Sequence changes in a minibinder against a Paraperlucidibaca START domain-containing protein

Target, the START domain-containing protein from Paraperlucidibaca: MASLRTLNKSMCSRLMVMAAALLLAFGAQADGWALKKTDKERDIRVYQRAHSGSQFDDIYAVTVLEGGPARIEAILTDASAMPEWLARVTQAKVISRKKDAAIIYLRYVLPYPFRPRDAVLLSRRTKTSEGIVIEAEAVAEKYPLQKDVVRMLGAKSRWKVTTVDAHRVKVELWGSGEPGGLIPAMLYNYNVADDAVQTLKQLRRMALREKYVKAESKVEQSN

Starting binder: MEDDEFSRAFNEYSDKPVEERFAGLPPESLQRLFERMGRRIIERGINFFRITREQYDEVMREIV

Computed backbone of the complex, before any changes:
């Protein structure tokens, strides 16, 4: 039997590279996550899995980019900018705000013939030694129903932002949602990973804006 | 009967949101209709979130 070391030294160098890639995907697969989309140029990966008790799948998306946690935090907490980068969001409004929590209203466009959806989210920020976590969940009753819009009752998200090294930050997104109405789960599940890729592509674009670079520099000067 | 109801609702008025056009149909019937729509959209390779009105109308004519 060829040892692992013997495999690496000959034909198995190629097999070990593939095996290493499989091990990364296998770890994600072991949690029920299946890789659905990649954008290799931008280091974006999106995984998908069934959500217990729902027809609508969960997503997990990850990217590593230049910058630090303060820059990403500035983007994630800038509600007025959300329509510029969150896929399908056309309106974002802060309903109320406290030190580390906010109630936020989001409106999403859907294609003809479906009505727009909206969500009311309780968003909470937690500082960690390596960055931040921002978690949100639907609190549909905390803002009046809007005319001709379908209110989403089940939505959750988590953003985890961690330092990789002096120049790089890792951004992870977990999301689930119940779009409501007559949206076919099959169509939602078939297309949701594309929205996650688009969201991370646009997040990476937002991270280059002077506004957020300056926000990061200000925090660094204060330290 | 179920197909007849869907064909009639589809043909009577197409400018209303789907939630209004089919509001009188049983929930299971609507679920099956939209599952058929979803399957055909995927079979055609259409990106649902970028579907045009023309693509939607063609798909619906194919399944009702």
């Amino acid at each position: 039997m060829a040892s692992l070391r013997t495999l690496n030294k000959s034909m198995c160098s190629r097999l070990m590279v593939m095996a290493a890639a499989l091990l990364l995907a296998f770890g994600a697969q072991a949690d029920g996550w299946a890789l659905k989309k990649t954008d290799k140029e931008r280091d974006i990966r999106v995984y998908q899995r069934a959500h217990s008790g729902s027809q609508f799948d969960d997503i997990y998306a990850v990217t590593v980019l230049e910058g630090g946690p303060a820059r990403i935090e500035a983007i994630l907490t800038d509600a007025s900018a959300m329509p510029e980068w969150l896929a399908r969001v056309t309106q974002a409004k802060v309903i109320s705000r406290k030190k580390d929590a906010a109630i936020i209203y989001l409106r999403y466009v859907l294609p003809y013939p479906f009505r727009p959806r909206d969500a009311v989210l309780l968003s909470r920020r937690t500082k960690t030694s390596e960055g931040i976590v921002i978690e949100a969940e639907a609190v549909a009753e905390k803002y009046p129903l809007q005319k001709d819009v379908v209110r989403m009752l089940g939505a959750k998200s988590r953003w985890k932002v961690t330092t990789v090294d002096a120049h790089r930050v890792k951004v992870e997104l977990w999301g689930s949602g119940e779009p409501g109405g007559l949206i076919p789960a099959m169509l939602y599940n078939y297309n949701v990973a594309d929205d996650a890729v688009q969201t991370l592509k646009q997040l990476r674009r937002m991270a280059l804006r002077e506004k957020y670079v300056k926000a990061e520099s200000k925090v660094e000067q204060s330290n | 009967m179920e197909d007849d109801e869907f064909s009639r609702a589809f043909n009577e008025y197409s400018d209303k949101p789907v939630e209004e056009r089919f509001a009188g149909l049983p929930p299971e019937s609507l679920q099956r209709l939209f599952e058929r729509m979803g399957r055909r959209i995927i079979e055609r390779g259409i990106n649902f979130f970028r579907i045009t009105r023309e693509q939607y109308d063609e798909v619906m004519r194919e399944i009702v």

All structures and binding effects described here are predicted by computation, and none has been measured.

1. What happens when Glu20Gln in helix 2 of the binder is combined with Phe34Leu in helix 3? Result: The candidate is about level in silico with the parent sequence, the best design so far, and neither change is kept. One removes a negative charge and the other trades an aromatic ring for a smaller hydrophobic group. Neither binder has a reliable position on the target, so there are no contacts to compare.

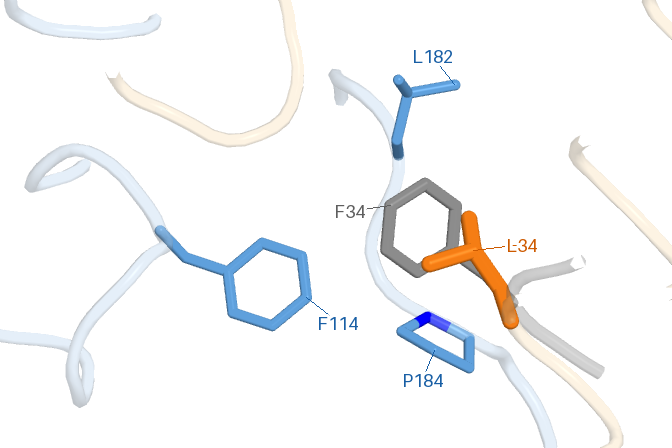
Phe34Leu, with the old side chain in gray, the new one in orange, and target residues Phe114, Leu182 and Pro184 in blue. Throughout, dashed lines are the polar contacts of just the one model drawn; the description keeps to bonds found in a majority of the models.

2. Does Asp57Ala, in the binder's helix 4, make a difference? Result: Predicted binding is essentially unchanged, and Asp57 stays. Alanine removes a charge and generally suits a helix better than aspartate, but where the binder sits remains uncertain.

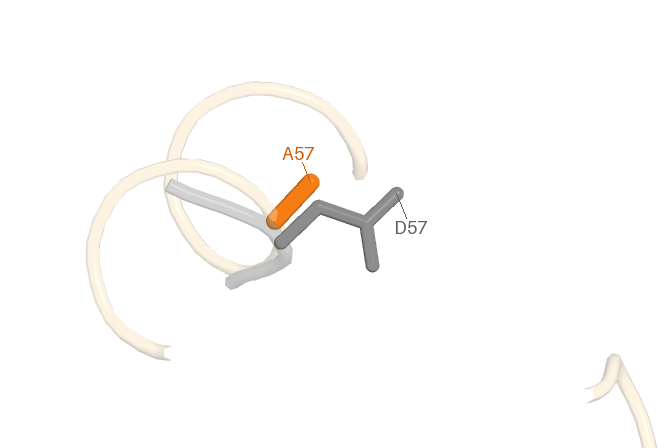
Asp57Ala, with the old binder laid over the new pose and no target residue near enough to draw.

3. How does the binder respond to Arg39Val in helix 3? Result: It underperforms in silico, and the change is dropped. With no dependable arrangement before or after, contacts cannot explain this. Replacing a flexible, charged side chain with a branched hydrophobic one may be unfavorable at this point on the helix.

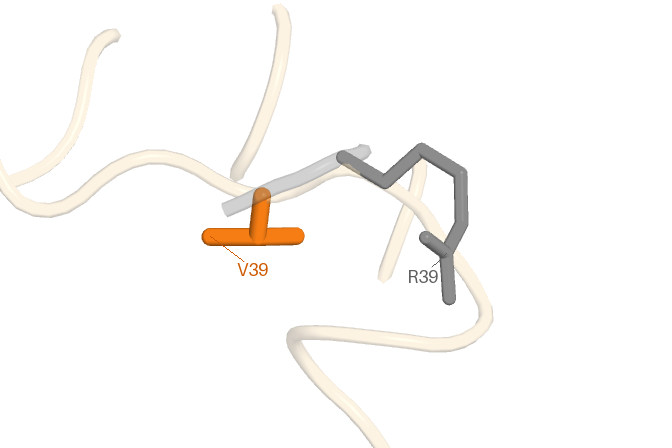
Arg39Val, with the old binder superimposed on the new pose and no target residue within drawing range.

4. What does Phe34Leu do on its own? Result: It roughly ties with the parent sequence by the score and is not adopted. Leucine keeps this helix 3 position hydrophobic while giving up the ring. As in the earlier pairing with Glu20Gln, the binder finds no well-defined place on the target.

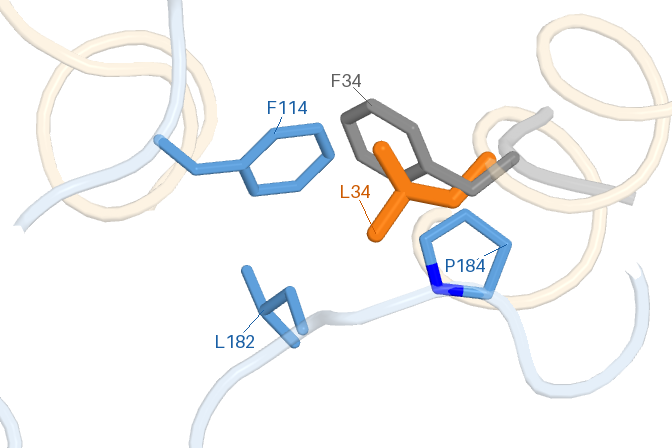
Phe34Leu beside target residues Phe114, Leu182 and Pro184.

5. What follows from Arg39Asn, which puts a short amide in helix 3? Result: Predicted binding hardly moves, so Arg39 remains. The placement is still unresolved. Since neutral asparagine is tolerated where valine is not, polarity may matter more here than positive charge.

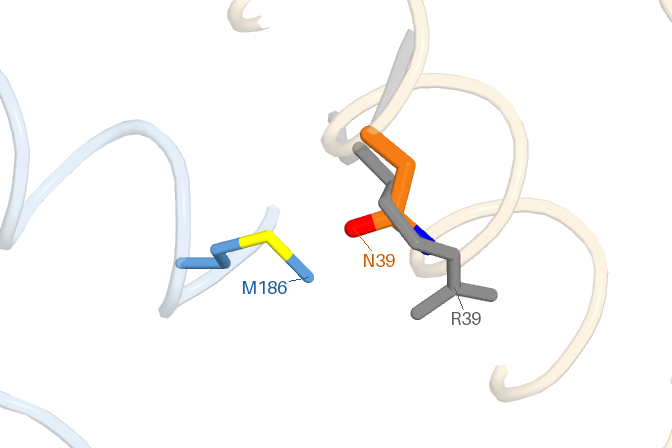
Arg39Asn beside target residue Met186.

6. How do Ile42Asp in helix 3 and Phe49Ala in the following loop fare together? Result: The pair is predicted to impair binding and is discarded. Both changes remove a sizeable hydrophobic side chain, and one adds a negative charge. Lost nonpolar surface is a plausible cause, but neither binder docks convincingly, and the two effects cannot be separated.

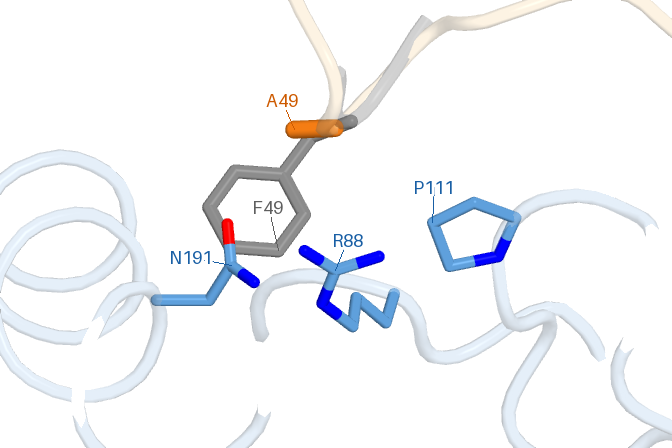
Phe49Ala with target residues Arg88, Pro111 and Asn191, the old binder overlaid on the new pose.

7. What is the effect of two aromatic residues in helix 3, Arg39Trp and Ile41Tyr? Result: This candidate is inferior by the score, and the parent sequence stands. There are no trustworthy contacts to interpret. The outcome fits a preference for a polar residue at binder position 39, although the bulkier tyrosine at 41 could equally be responsible.

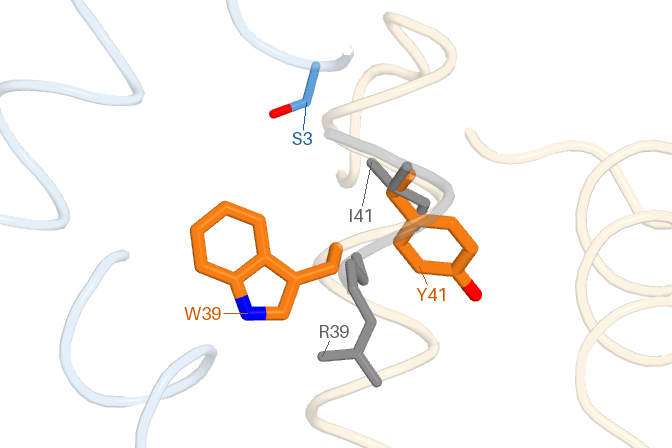
Ile41Tyr and Arg39Trp with target residue Ser3, the old binder overlaid on the new pose.

8. What comes of adding opposite charges, with Gln31Glu in helix 3 and Asn47Arg in the loop after it? Result: The combination underperforms in silico, so both changes are left behind. Two neutral amides give way to an acid of similar size and a much longer basic side chain. The binder's position is uncertain in both models, leaving the cause open.

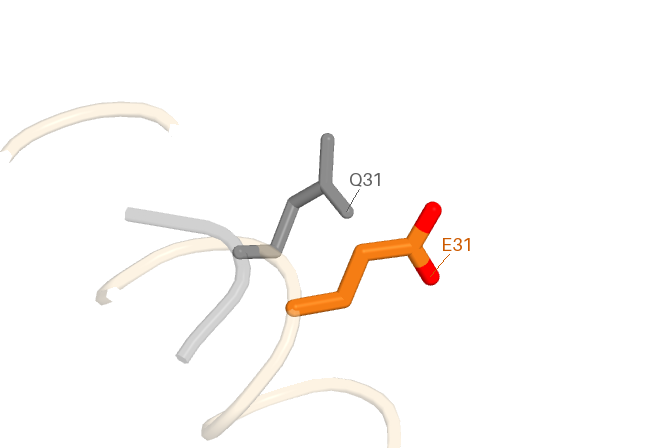
Gln31Glu, with the old binder laid over the new pose and no target residue close enough to appear.

9. Does moving a side-chain branch matter, as with Ile42Leu in helix 3? Result: The candidate is comparable to the parent sequence by the score, and Ile42 is retained. The parent sequence has no reliable placement, whereas Leu42 rests against target residues Met186, Leu187 and Tyr190. That hydrophobic patch on a target helix is a natural partner for leucine, yet the contacts bring no clear predicted advantage.

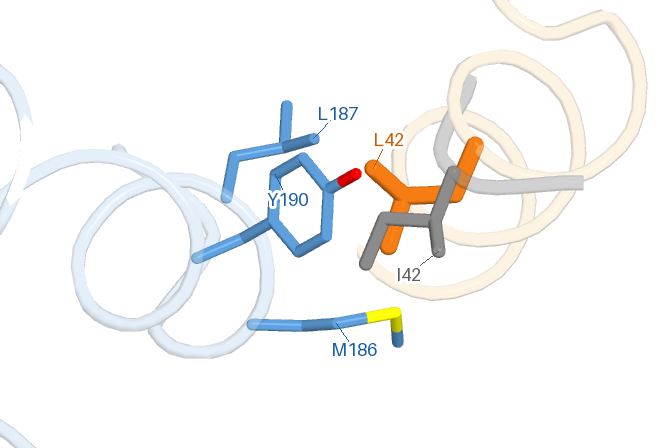
Ile42Leu beside target residues Met186, Leu187 and Tyr190.

10. How does a lone aromatic change in helix 3, Arg39Phe, perform? Result: It is predicted to impair binding and is rejected. Neither model offers dependable contacts. Still, valine and phenylalanine each do worse than arginine while asparagine holds level, which suggests that binder position 39 prefers a polar side chain.

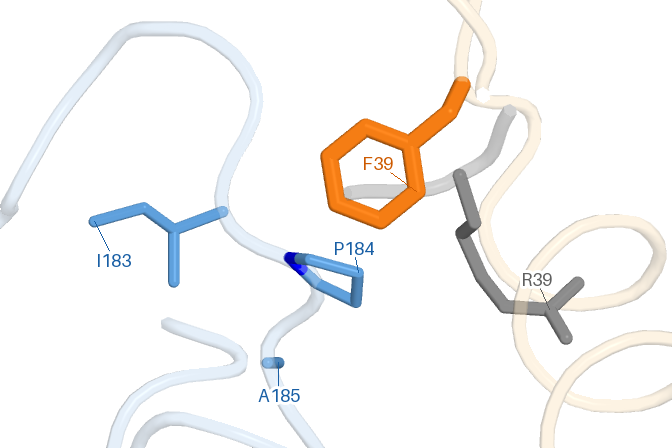
Arg39Phe with target residues Ile183, Pro184 and Ala185, the old binder superimposed on the new pose.

11. What happens with Ile51Met, in the loop between the binder's helices 3 and 4? Result: The modelled interface improves greatly, and this candidate becomes the parent sequence. The previously unsettled binder now takes a definite position, with Met51 lying against target Pro111. Methionine is unbranched and more flexible than isoleucine, so it may fit against the proline ring in a way that lets the surrounding loop settle too. That contact alone does not readily explain the size of the gain.

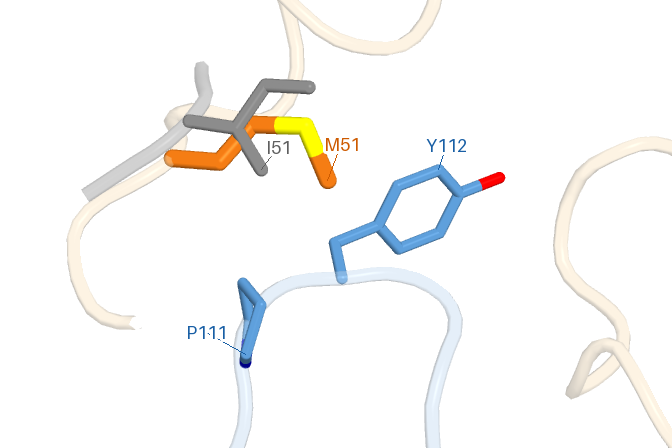
Ile51Met beside target residues Pro111 and Tyr112.

12. What does shortening a helix 2 side chain through Val18Ala do? Result: The candidate outperforms the parent sequence in silico, and Ala18 is carried forward. Like valine, alanine forms a backbone-to-backbone hydrogen bond with target Pro113 and nestles against Pro113 and Phe114. Elsewhere, binder Arg21 gains contact with target Pro113, while binder Leu30 loses contact with target Leu182. The smaller side chain may allow helix 2 to sit more snugly along this target loop.

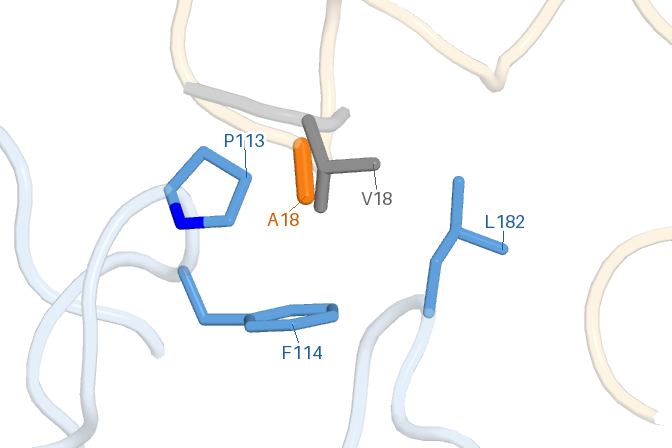
Val18Ala beside target residues Pro113, Phe114 and Leu182.

13. How does Asn47Leu, in the loop after helix 3, affect the complex? Result: The modelled interface deteriorates, so Asn47 stays. The asparagine lies against target Asn191 and hydrogen-bonds to target Asp194, whereas leucine only grazes them. Although similar in size, leucine has no amide to donate a hydrogen bond, which probably makes it a poor match for this polar patch.

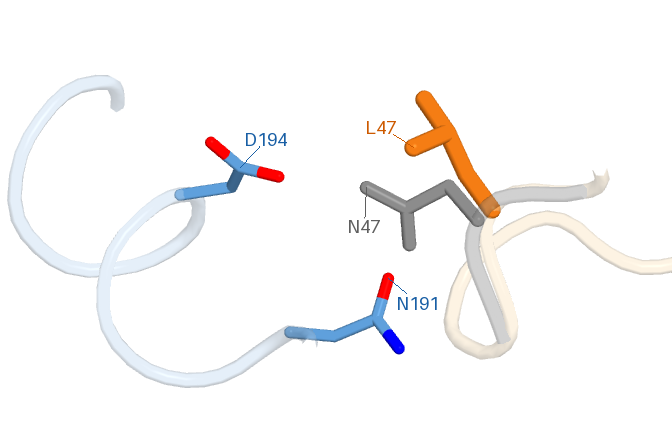
Asn47Leu beside target residues Asn191 and Asp194.

14. What if Ile41Glu in helix 3 is paired with Phe49Leu in the loop? Result: The candidate is far inferior by the score, and neither change survives. In the parent sequence, Ile41 leans on target Leu187. Binder Phe49 contacts target Arg88, Leu110, Tyr188, Asn191 and Asp195, and its backbone hydrogen-bonds to Arg88. After the changes, the binder can no longer be placed reliably. A charge next to Leu187, the loss of the broad aromatic ring, or both could be the cause.

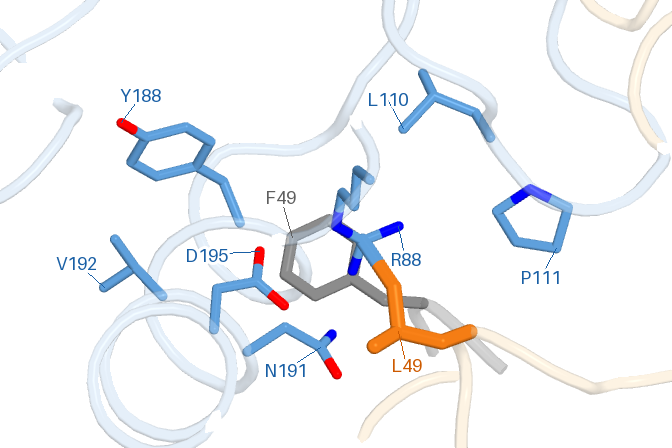
Phe49Leu among target residues Arg88, Leu110, Pro111, Tyr188, Asn191, Val192 and Asp195.

15. How do Phe34Lys and Met37Phe, about a turn apart on helix 3, perform together? Result: They are predicted to improve binding, and both enter the parent sequence. Phe34 touches target Leu182, Ile183 and Pro184; Lys34 keeps the Pro184 contact and adds a hydrogen bond to the backbone of target Gly181. Phe37 covers target Leu187, as Met37 does. Binder Glu19 and Leu30 also gain contact with target Leu182, and binder Arg39 with target Met186. Lysine may suit this loop by offering both a nonpolar stem and a polar tip, while phenylalanine may present a firmer surface to Leu187. Neither change is tested alone, so the credit belongs to the pair.

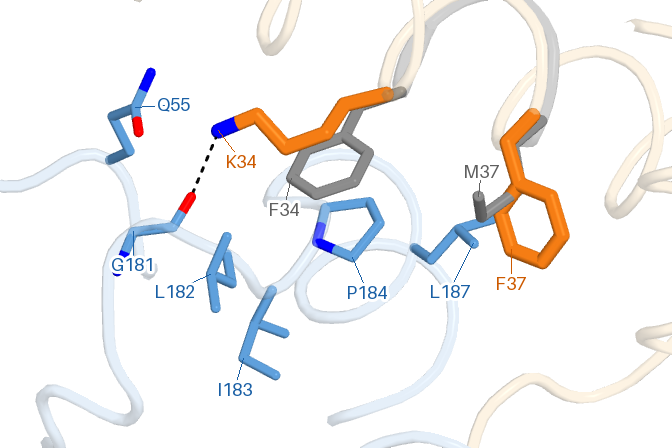
Phe34Lys and Met37Phe with target residues Gln55, Gly181, Leu182, Ile183, Pro184 and Leu187.

16. What does reversing a charge in the binder's loop with Arg50Asp do? Result: Predicted binding stays about the same, and Arg50 is kept. The arginine has no consistent target partner, whereas aspartate forms a salt bridge with target Arg88. Neighboring binder Phe49 gains a backbone hydrogen bond to Arg88 but loses contact with target Asp195. These shifts may offset each other, or the salt bridge may barely repay the cost of drawing charged groups out of water.

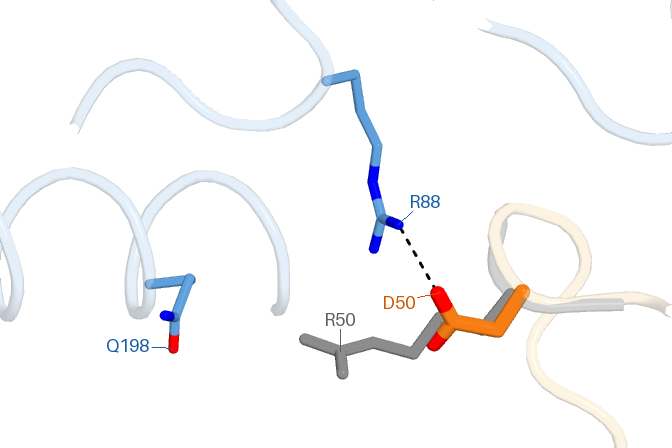
Arg50Asp beside target residues Arg88 and Gln198.

17. What is the effect of Gly38Arg in helix 3? Result: The modelled interface deteriorates sharply, and Gly38 remains. Glycine only brushes target Met186 and Leu187, while arginine presses against both. Meanwhile, binder Arg39 loses its contact with Met186, and binder Ile42 loses Met186 and Tyr190. The long side chain probably acts as a wedge, holding the binder and target helices apart where glycine lets them approach.

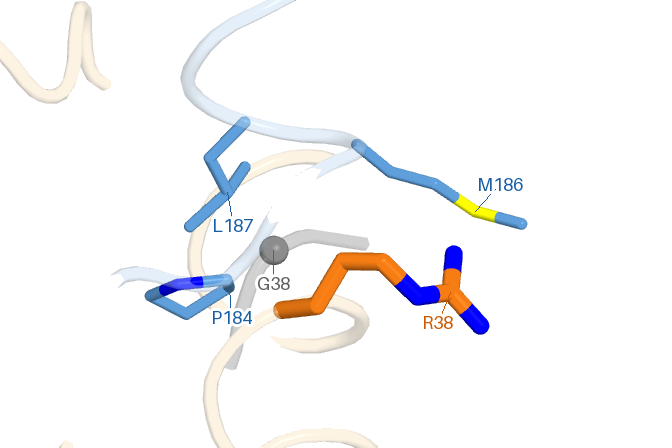
Gly38Arg beside target residues Pro184, Met186 and Leu187.

18. How does Gln31Glu in helix 3 fare by itself? Result: It performs much like the parent sequence in silico and is not taken up. Glutamine and glutamate both make only glancing contact with target Gln55. The position appears to lie at the rim of the interface, where the added charge has little to interact with.

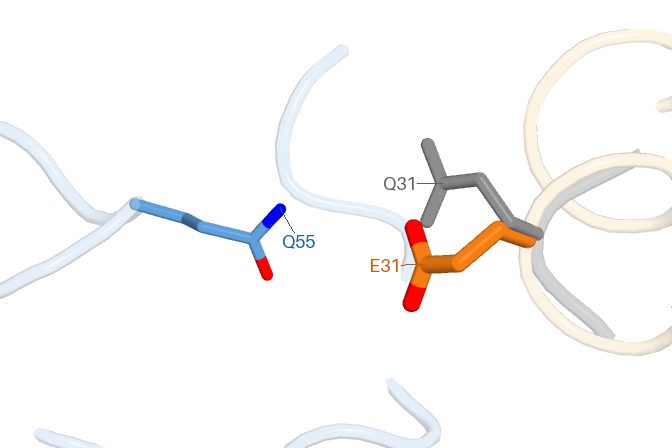
Gln31Glu beside target residue Gln55.

The best design overall carries Val18Ala, Phe34Lys, Met37Phe and Ile51Met. It far outperforms the starting binder in silico, and its interface is predicted with confidence.

Final binder: MEDDEFSRAFNEYSDKPAEERFAGLPPESLQRLKERFGRRIIERGINFFRMTREQYDEVMREIV

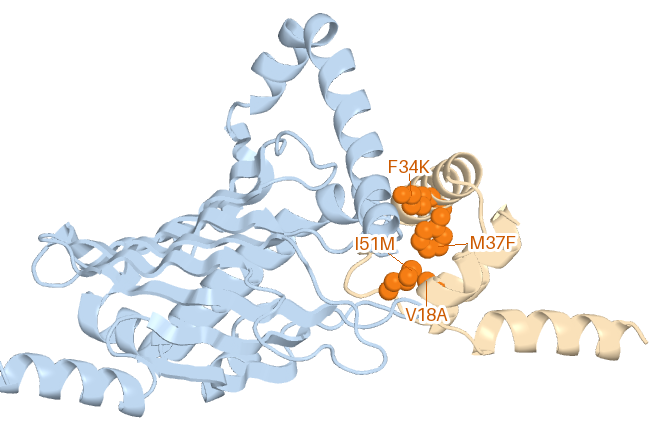
The whole final complex, with the target in pale blue, the binder in pale orange, and the side chains that differ from the start as orange spheres.

The predictions favor a binder that lays hydrophobic side chains over two parts of the target: the loop from Leu110 to Phe114, and the loop and helix from Leu182 to Tyr190. Binder Phe37, Ile41 and Ile42 gather around target Leu187, with Ile42 also reaching Met186 and Tyr190. The aromatic binder residues Phe48 and Phe49 each span both regions. Flexible Met51, the single change with the largest predicted gain, meets target Pro111, while binder Arg53 and Tyr56 rest on target Tyr112.

Small residues are favored where the chains come close, with alanine at binder position 18 and glycine at 38. Around the hydrophobic center, the models favor matched polar groups: asparagine at 47 beside target Asn191, and lysine at 34, introduced together with Phe37, bonding to the backbone of target Gly181. Binder Glu19 and Glu20 form salt bridges with target Arg117 and Arg115, respectively, and binder Arg21 hydrogen-bonds to target Tyr112, although no candidate isolates the value of these polar pairs.

The predictions argue against a long side chain at binder position 38, hydrophobic replacements at 39 or 47, and combining an acid at 41 or 42 with a smaller residue at 49. An added contact does not by itself improve predicted binding, so each change is best weighed along with what its neighbors gain or lose.